User: An exposed aspartate sits right beside a patch of leucines and valines on this target, a four-helix bundle protein from Coriobacteriia. How does a nanobody meet that surface?

Target: MSTVLERYRDLSNFEYFTTATRVRKEITALVTSAAMPKSYRFVLAVPMAETARSLVSNLVTANAFYPNTEHNVTQRRHYMTLAVANCEQLLQDLQCLIDLGIIKVSRCVRIADDVETAAKLIKGARKGVKLIGQR

Starting nanobody: QVQLVESGGGLVQVGGSLRLSCVVSGSFKILSKMGWYRQAPGKRREMVADIRLTGSTNYAGSVKGRFTISRDNAKKTSYLQMNNVKPEDTGVYYCRLTMLSEYWGQGTQVTVSS

The two are predicted to dock like this:
């Protein structure tokens, strides 16, 4: 247990993770705000909150695969890919809120910027996943 | 159904200025990032600048301080103001629109003469 933890970096120190957790906070706050009509709760608010939760969950799961085997490298990259897909879905959902006239563009712009930043940082982290030796 | 049309390219003297425009026709997603890329003969296409709806910008180091990207969302247009141009700025300039899908214009030639 302690040896496994020593092999992992503290996830809270990585910008891609802190950005993803900020996205989750922002999305959750938006879809639970008074601006979100009750009629859209199940079709938009709940799915968006779940997607933002999955973004963070996929990164936590990726981190559990220490890249000392080919299997773990593949799994780590896979879950980071799912996290990128969560970001892309959130951008589509934010655009949908704007297209429907539910939420003002001004409420979405910074969130969308943070979502794109998270996707960019996750892609960078994924590219950096390499098979490493165990000593 | 989304089309990007660049304009404003041409011949410009070293140290001069040029303004490129890119108009988006069709279904415009306002959260899309608008950008400019360039490609010189024999080189890779490289990012020049991009801009989000927030006004947040990124520039390639080689153009920072000389080029300015802006966008007019009402006109579905991005602009690249090129100042103090150098011979290494010569190339085909492509406008890019991205969100889930990416869209590219056909490109506009910029030639910097000494």
């Amino acid at each position: 247990m302690s040896t496994v933890l020593e092999r992992y970096r503290d996830l809270s120190n990585f910008e891609y993770f802190t950005t993803a957790t900020r996205v989750r906070k922002e999305i959750t706050a938006l879809v639970t705000s008074a601006a979100m009509p009750k009629s859209y709760r199940f079709v938009l608010a709940v799915p968006m909150a779940e997607t933002a939760r999955s973004l963070v969950s996929n990164l936590v799961t990726a981190n559990a695969f220490y890249p000392n085997t080919e299997h773990n490298v593949t799994q780590r990259r896979h879950y980071m890919t799912l996290a990128v897909a969560n970001c892309e879905q959130l951008l589509q959902d934010l655009q949908c809120l704007i297209d429907l006239g539910i939420i003002k563009v001004s409420r979405c712009v910074r969130i969308a910027d943070d979502v794109e930043t998270a996707a960019k940082l996750i892609k960078g982290a994924r590219k950096g996943v390499k098979l490493i030796g165990q000593r | 159904q989304v089309q990007l049309v660049e304009s404003g390219g041409g011949l410009v003297q070293v140290g001069g200025s040029l303004r490129l425009s890119c108009v988006v026709s069709g279904s415009f997603k306002i959260l899309s990032k608008m950008g400019w890329y360039r490609q010189a003969p024999g080189k890779r296409r490289e990012m020049v600048a991009d801009i989000r709806l927030t006004g947040s910008t990124n520039y390639a180091g080689s153009v920072k301080g000389r080029f300015t990207i802006s966008r007019d969302n009402a006109k579905k247009t991005s602009y690249l103001q090129m100042n103090n141009v150098k011979p290494e700025d010569t190339g085909v300039y492509y406008c890019r629109l991205t969100m889930l899908s990416e869209y590219w214009g056909q490109g506009t030639q910029v030639t910097v003469s000494s």

Model: All structures and outcomes here are computed by a model that predicts and rates the interface, and none is measured. Numbering is sequential, with no antibody scheme.

That aspartate is the target's Asp113, and the binder's Arg52 in CDR2 forms salt bridges with it and Glu116. In CDR1, Leu31 lies against the target's Leu94, Gln95, Ile98 and Ala112, while CDR3 covers the helix around Gln92.

User: What does Thr98Lys/Met99Phe do in CDR3?

Model: It is predicted to improve binding and becomes the incumbent, the design to beat. Phe99 touches the same target residues as the methionine: Leu91, Gln92 and Gln95. Neither threonine nor lysine at 98 makes a steady contact. A rigid ring may cover this surface better, but the two changes cannot be separated.

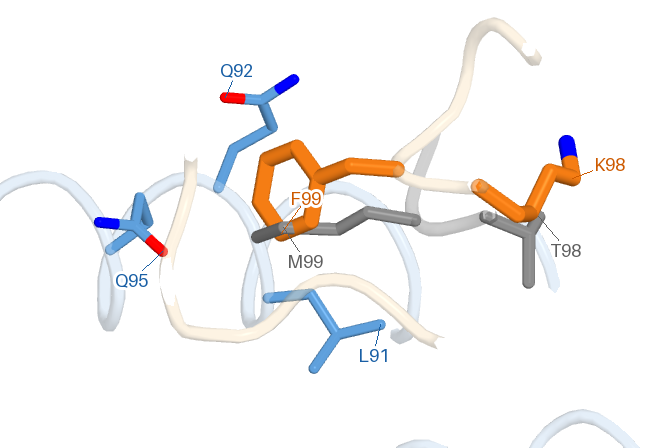
Thr98Lys/Met99Phe near Leu91, Gln92 and Gln95, with old side chains gray, new ones orange and target residues blue. Each close-up shows one of several predicted models, with close polar atoms joined by dashes; some don't hold up in repeat predictions, and the text doesn't count them.

User: And Phe99Leu/Leu100Trp in the same loop?

Model: Predicted affinity is about level, so the incumbent stays. Leu99 keeps the target's Leu91 and Gln95 but loses Gln92, while Trp100 keeps Gln92 and gives up Glu88. This hydrophobic pair seems an adequate substitute.

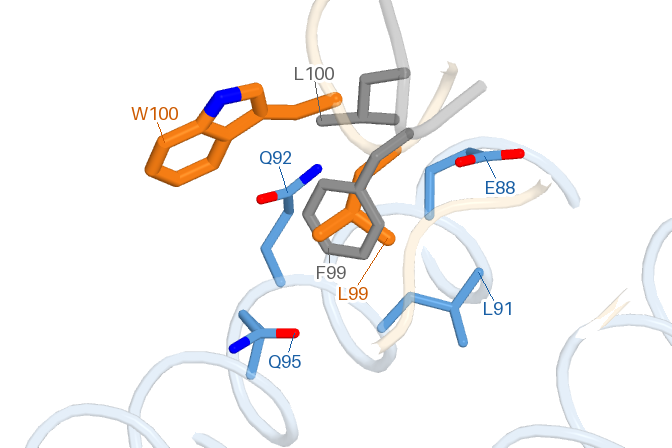
Phe99Leu/Leu100Trp with the target's Glu88, Leu91, Gln92 and Gln95.

User: How does Arg52Tyr/Thr54Asn fare in CDR2?

Model: It is disfavored by the calculation. In the incumbent, Arg52 pairs with the target's Asp113 and Glu116 and hydrogen-bonds to Thr117, while Thr54 rests on Val109 and Asp113. The variant cannot be placed reliably, so its contacts are unknown and either change could be responsible.

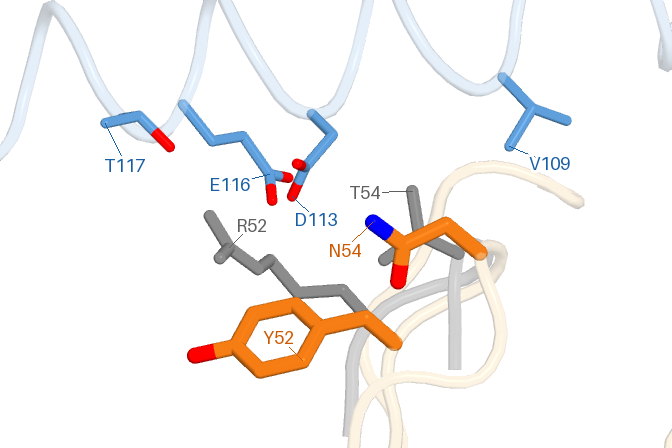
Arg52Tyr/Thr54Asn beside the target's Val109, Asp113, Glu116 and Thr117.

User: What about Arg52Ser/Phe99Gly?

Model: Predicted affinity falls sharply, and no dependable binding arrangement emerges. Serine is probably too short to reach the acids that Arg52 engages, and glycine has no side chain to cover the target's Leu91. Two parts of the interface are stripped at once.

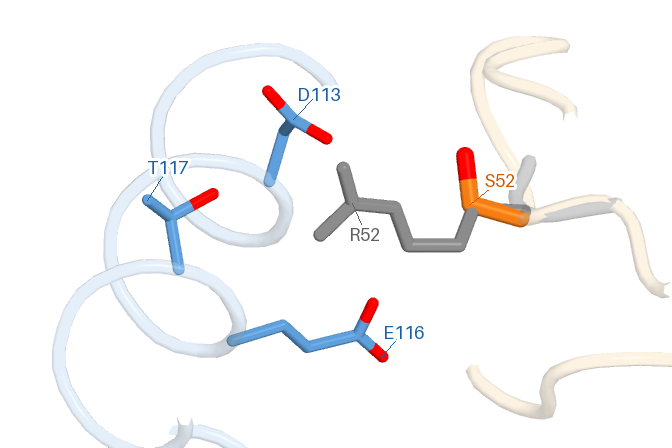
Arg52Ser, laid onto the incumbent's pose, near the target's Asp113, Glu116 and Thr117.

User: And Phe99Tyr/Leu100Ala?

Model: This design comes out behind in the prediction, with its position on the target uncertain. Tyrosine adds a hydroxyl to the ring next to the target's Leu91, and alanine removes most of the side chain that touches Glu88 and Gln92. Either could be costly.

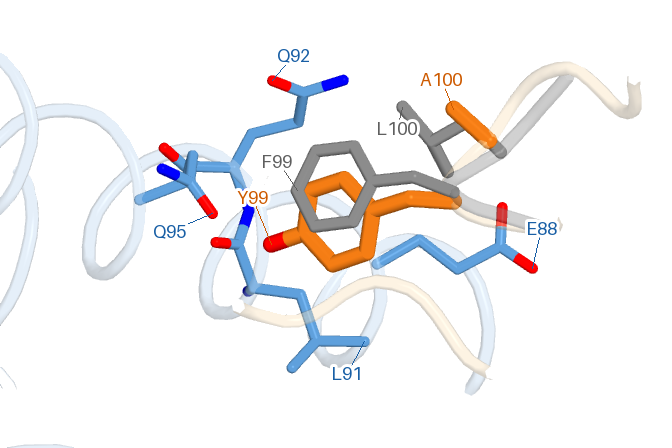
Phe99Tyr/Leu100Ala, laid onto the incumbent's pose, with the target's Glu88, Leu91, Gln92 and Gln95.

User: Does Ser32Ala in CDR1 matter?

Model: It is predicted to be tolerated, with no real gain, and is not kept. Neither side chain touches the target consistently, so the hydroxyl appears dispensable.

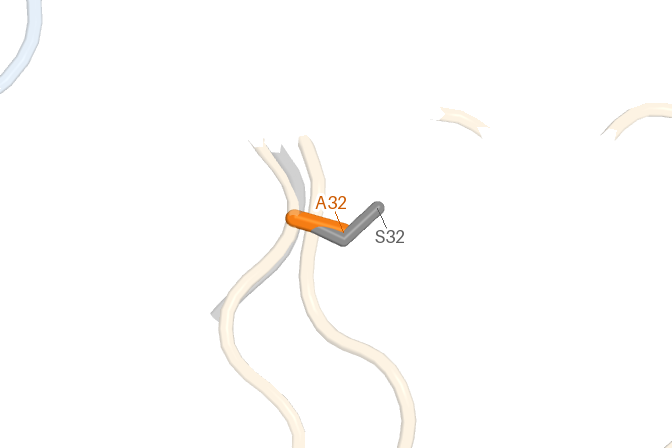
Ser32Ala, with no target residue close enough to draw.

User: What about Lys29Pro, also in CDR1?

Model: Predicted binding is essentially unchanged, and the incumbent stands. Proline keeps the contact with the target's Gln95 but loses the salt bridge to Asp99. That bridge may be worth little, as is common for charge pairs exposed to water.

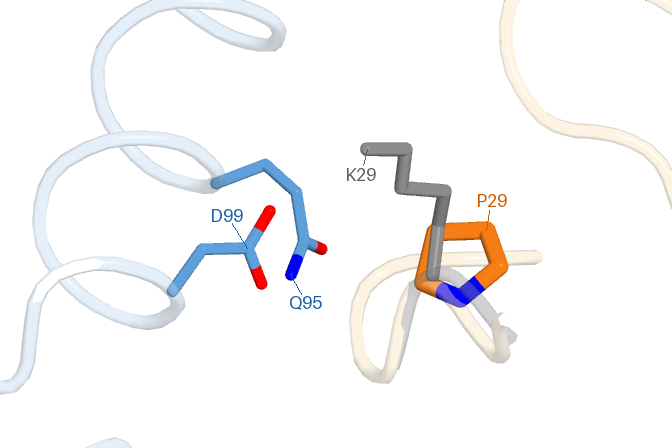
Lys29Pro beside the target's Gln95 and Asp99.

User: And Lys29Asn/Arg52Lys?

Model: The pair is predicted to impair binding severely, and the model finds no convincing placement. Since proline is tolerated at 29, suspicion falls on Lys52, though it is not isolated. Lysine keeps the charge but lacks the flat, branched group with which arginine engages the target's Asp113, Glu116 and Thr117.

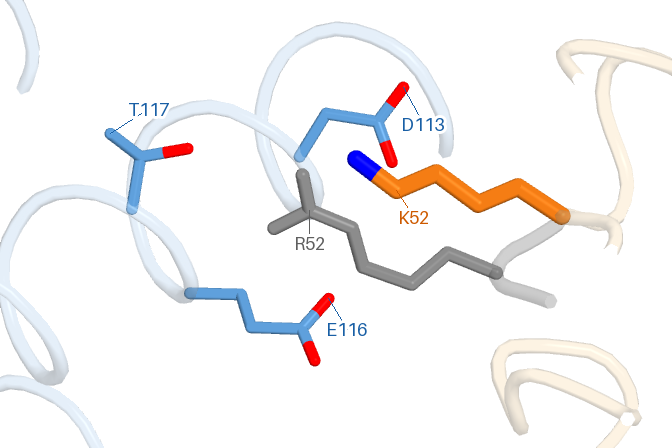
Arg52Lys near the target's Asp113, Glu116 and Thr117.

User: How about Ile30His/Thr54Arg, across CDR1 and CDR2?

Model: Predicted affinity falls, and the complex is too uncertain to read contacts from. Histidine is more polar than the isoleucine that lies on the target's Ile98. Arginine might suit Asp113 by charge yet be too bulky for the spot beside Val109.

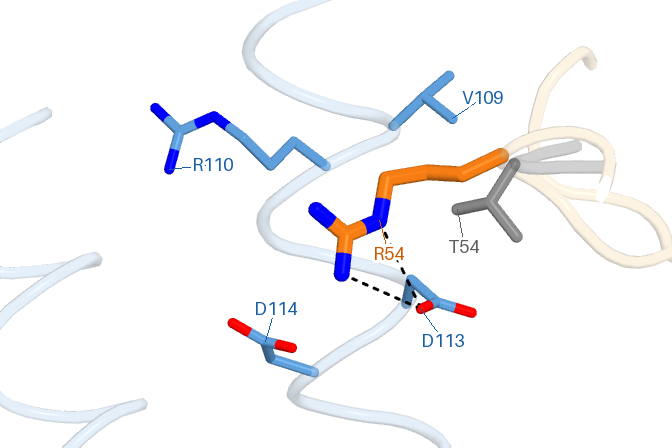
Thr54Arg among the target's Val109, Arg110, Asp113 and Asp114.

User: What does Phe99Ala do alone?

Model: It is predicted to be highly damaging and leaves no reliable pose. Here the loss belongs to one position. A methyl group presumably cannot replace the ring's coverage of the target's Leu91, Gln92 and Gln95.

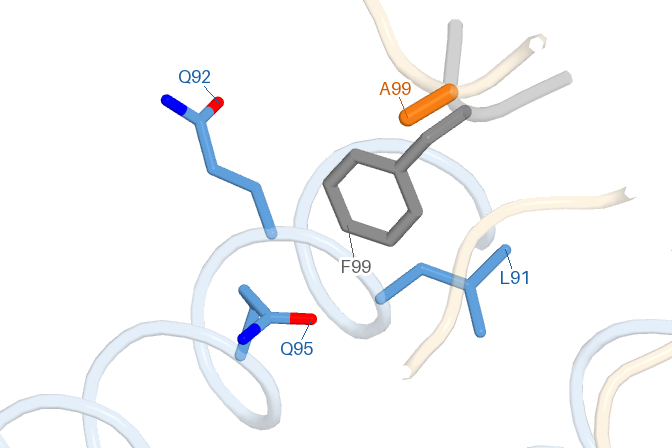
Phe99Ala facing the target's Leu91, Gln92 and Gln95.

User: And Thr54Ser alone?

Model: It is strongly favored by the calculation and becomes the incumbent. Threonine only leans on the target's Val109 and Asp113, whereas serine leaves Val109 and hydrogen-bonds to Asp113. The binder's Ser56 gains a hydrogen bond to that aspartate too, although Leu100 loses Glu88. Dropping the methyl group may let the loop aim its hydroxyls at the carboxylate.

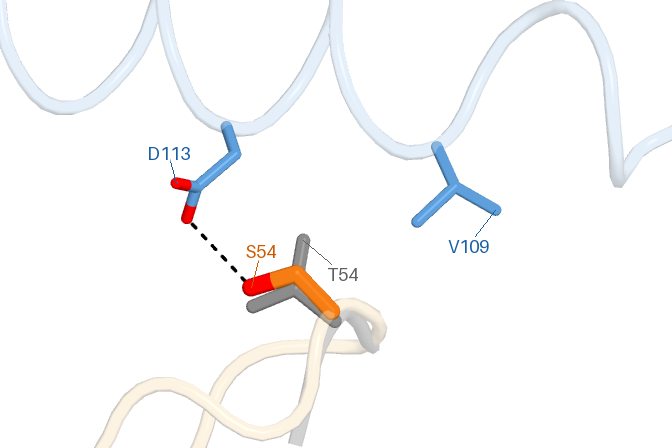
Thr54Ser with the target's Val109 and Asp113.

User: From there, what does Ser54Gly/Phe99Leu do?

Model: It comes out far behind in the prediction. Gly54 only grazes the target's Val109, and Asp113 loses its hydrogen bonds from positions 54 and 56 along with the Arg52 salt bridge. Leu99 retains only Gln95. Leucine is tolerated there alongside Trp100, which points toward the missing hydroxyl, but both changes may contribute.

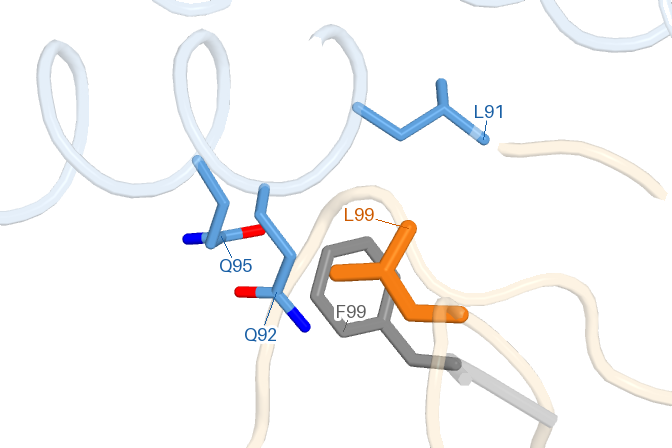
Phe99Leu near the target's Leu91, Gln92 and Gln95.

User: What about Ile30Leu in CDR1?

Model: The calculation disfavors it. Ile30 sits against the target's Ile98 and Val105, while leucine loses both and makes a backbone hydrogen bond to Gln95. Leu100 regains Glu88, but Ser54 and Ser56 each lose a contact with Asp113. Side-chain branching seems to matter here, perhaps by setting how the whole binder sits.

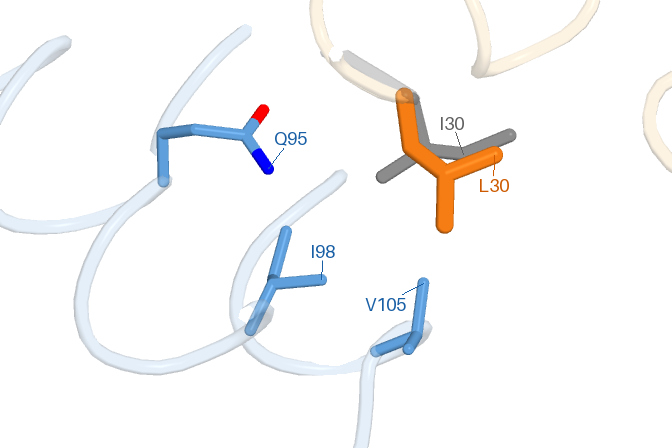
Ile30Leu with the target's Gln95, Ile98 and Val105.

User: And Lys33Ile/Leu100Asn, in CDR1 and CDR3?

Model: This design is predicted to be advantageous and takes over as incumbent. Ile33 settles against the target's Glu116, which the lysine hardly reaches. Asn100 hydrogen-bonds to Gln92 and also touches Glu88, plausibly suiting that polar edge better than leucine. The pair prevails even though Ile30 loses Val105, Ser56 loses its bond to Asp113, and the binder's Lys98 nears the target's like-charged Lys123.

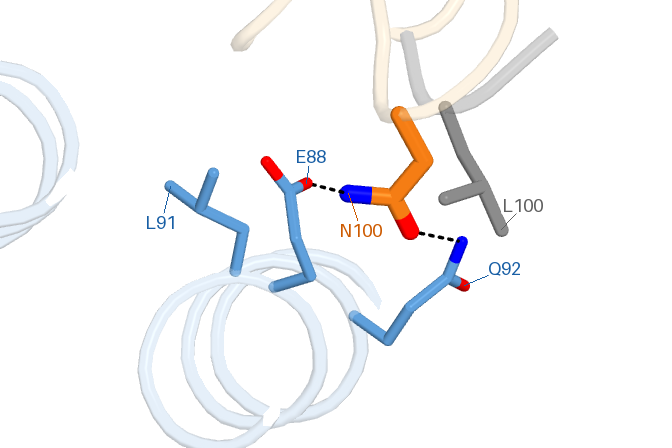
Leu100Asn beside the target's Glu88, Leu91 and Gln92.

User: What happens with Arg52His/Leu53Ala in CDR2?

Model: Predicted affinity rises, making this the incumbent. His52 hydrogen-bonds to the target's Asp113, giving up arginine's salt bridge and its contacts with Glu116 and Thr117. Ala53 only brushes Val109, where leucine packs against it. Meanwhile Leu31 gains Leu91 and Val109, Ile30 recovers Val105, and Lys98 moves away from Lys123, though Asn100 loses Gln92. A slimmer CDR2 may let CDR1 seat more closely, but neither change can take the credit alone.

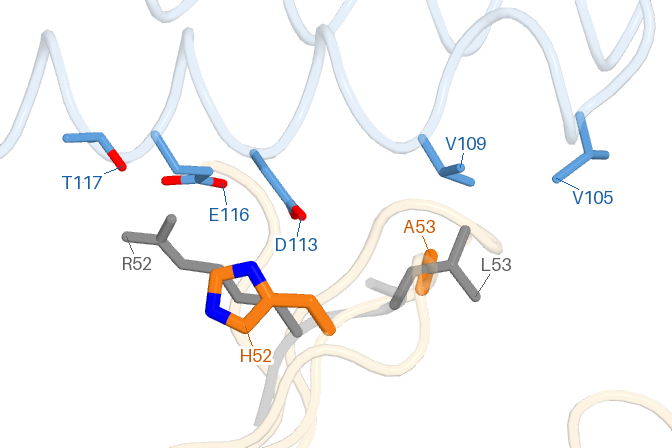
Arg52His/Leu53Ala with the target's Val105, Val109, Asp113, Glu116 and Thr117.

User: Which design is best overall?

Model: That one, which comes out far ahead of the start in the prediction and has a confidently modelled interface. It carries Lys33Ile/Arg52His/Leu53Ala/Thr54Ser/Thr98Lys/Met99Phe/Leu100Asn.

Final nanobody: QVQLVESGGGLVQVGGSLRLSCVVSGSFKILSIMGWYRQAPGKRREMVADIHASGSTNYAGSVKGRFTISRDNAKKTSYLQMNNVKPEDTGVYYCRLKFNSEYWGQGTQVTVSS

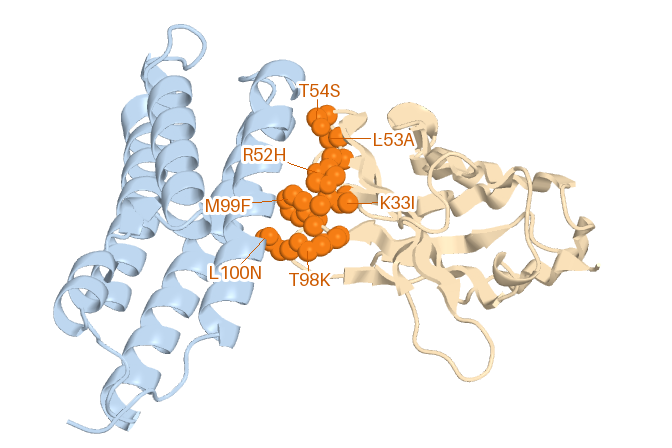
The final complex, with the target pale blue, the binder pale orange and side chains that differ from the start as orange spheres.

User: So what does this target want from a binder?

Model: The predictions favor a hydrophobic center with polar partners around it. The binder's Ile30 covers the target's Ile98 and Val105, and Leu31, though never varied, spans the patch from Leu91 to Ala112. Both make backbone hydrogen bonds to Gln95. Position 99 needs a sizable nonpolar side chain, such as phenylalanine, over Leu91, Gln92 and Gln95.

The target's Asp113 is best served by compact hydrogen-bonding partners: serine at 54 and, together with Ala53, histidine at 52. At the edges, Asn100 meets Glu88, Ile33 rests on Glu116, and Lys98 forms a salt bridge with that same glutamate. Positions 29 and 32 show some latitude.

The clearest changes to avoid are alanine at 99 and leucine at 30. Tyrosine, serine or lysine at 52, and asparagine, arginine or glycine at 54, also appear in disfavored designs, but only alongside another change, so those warnings are less certain.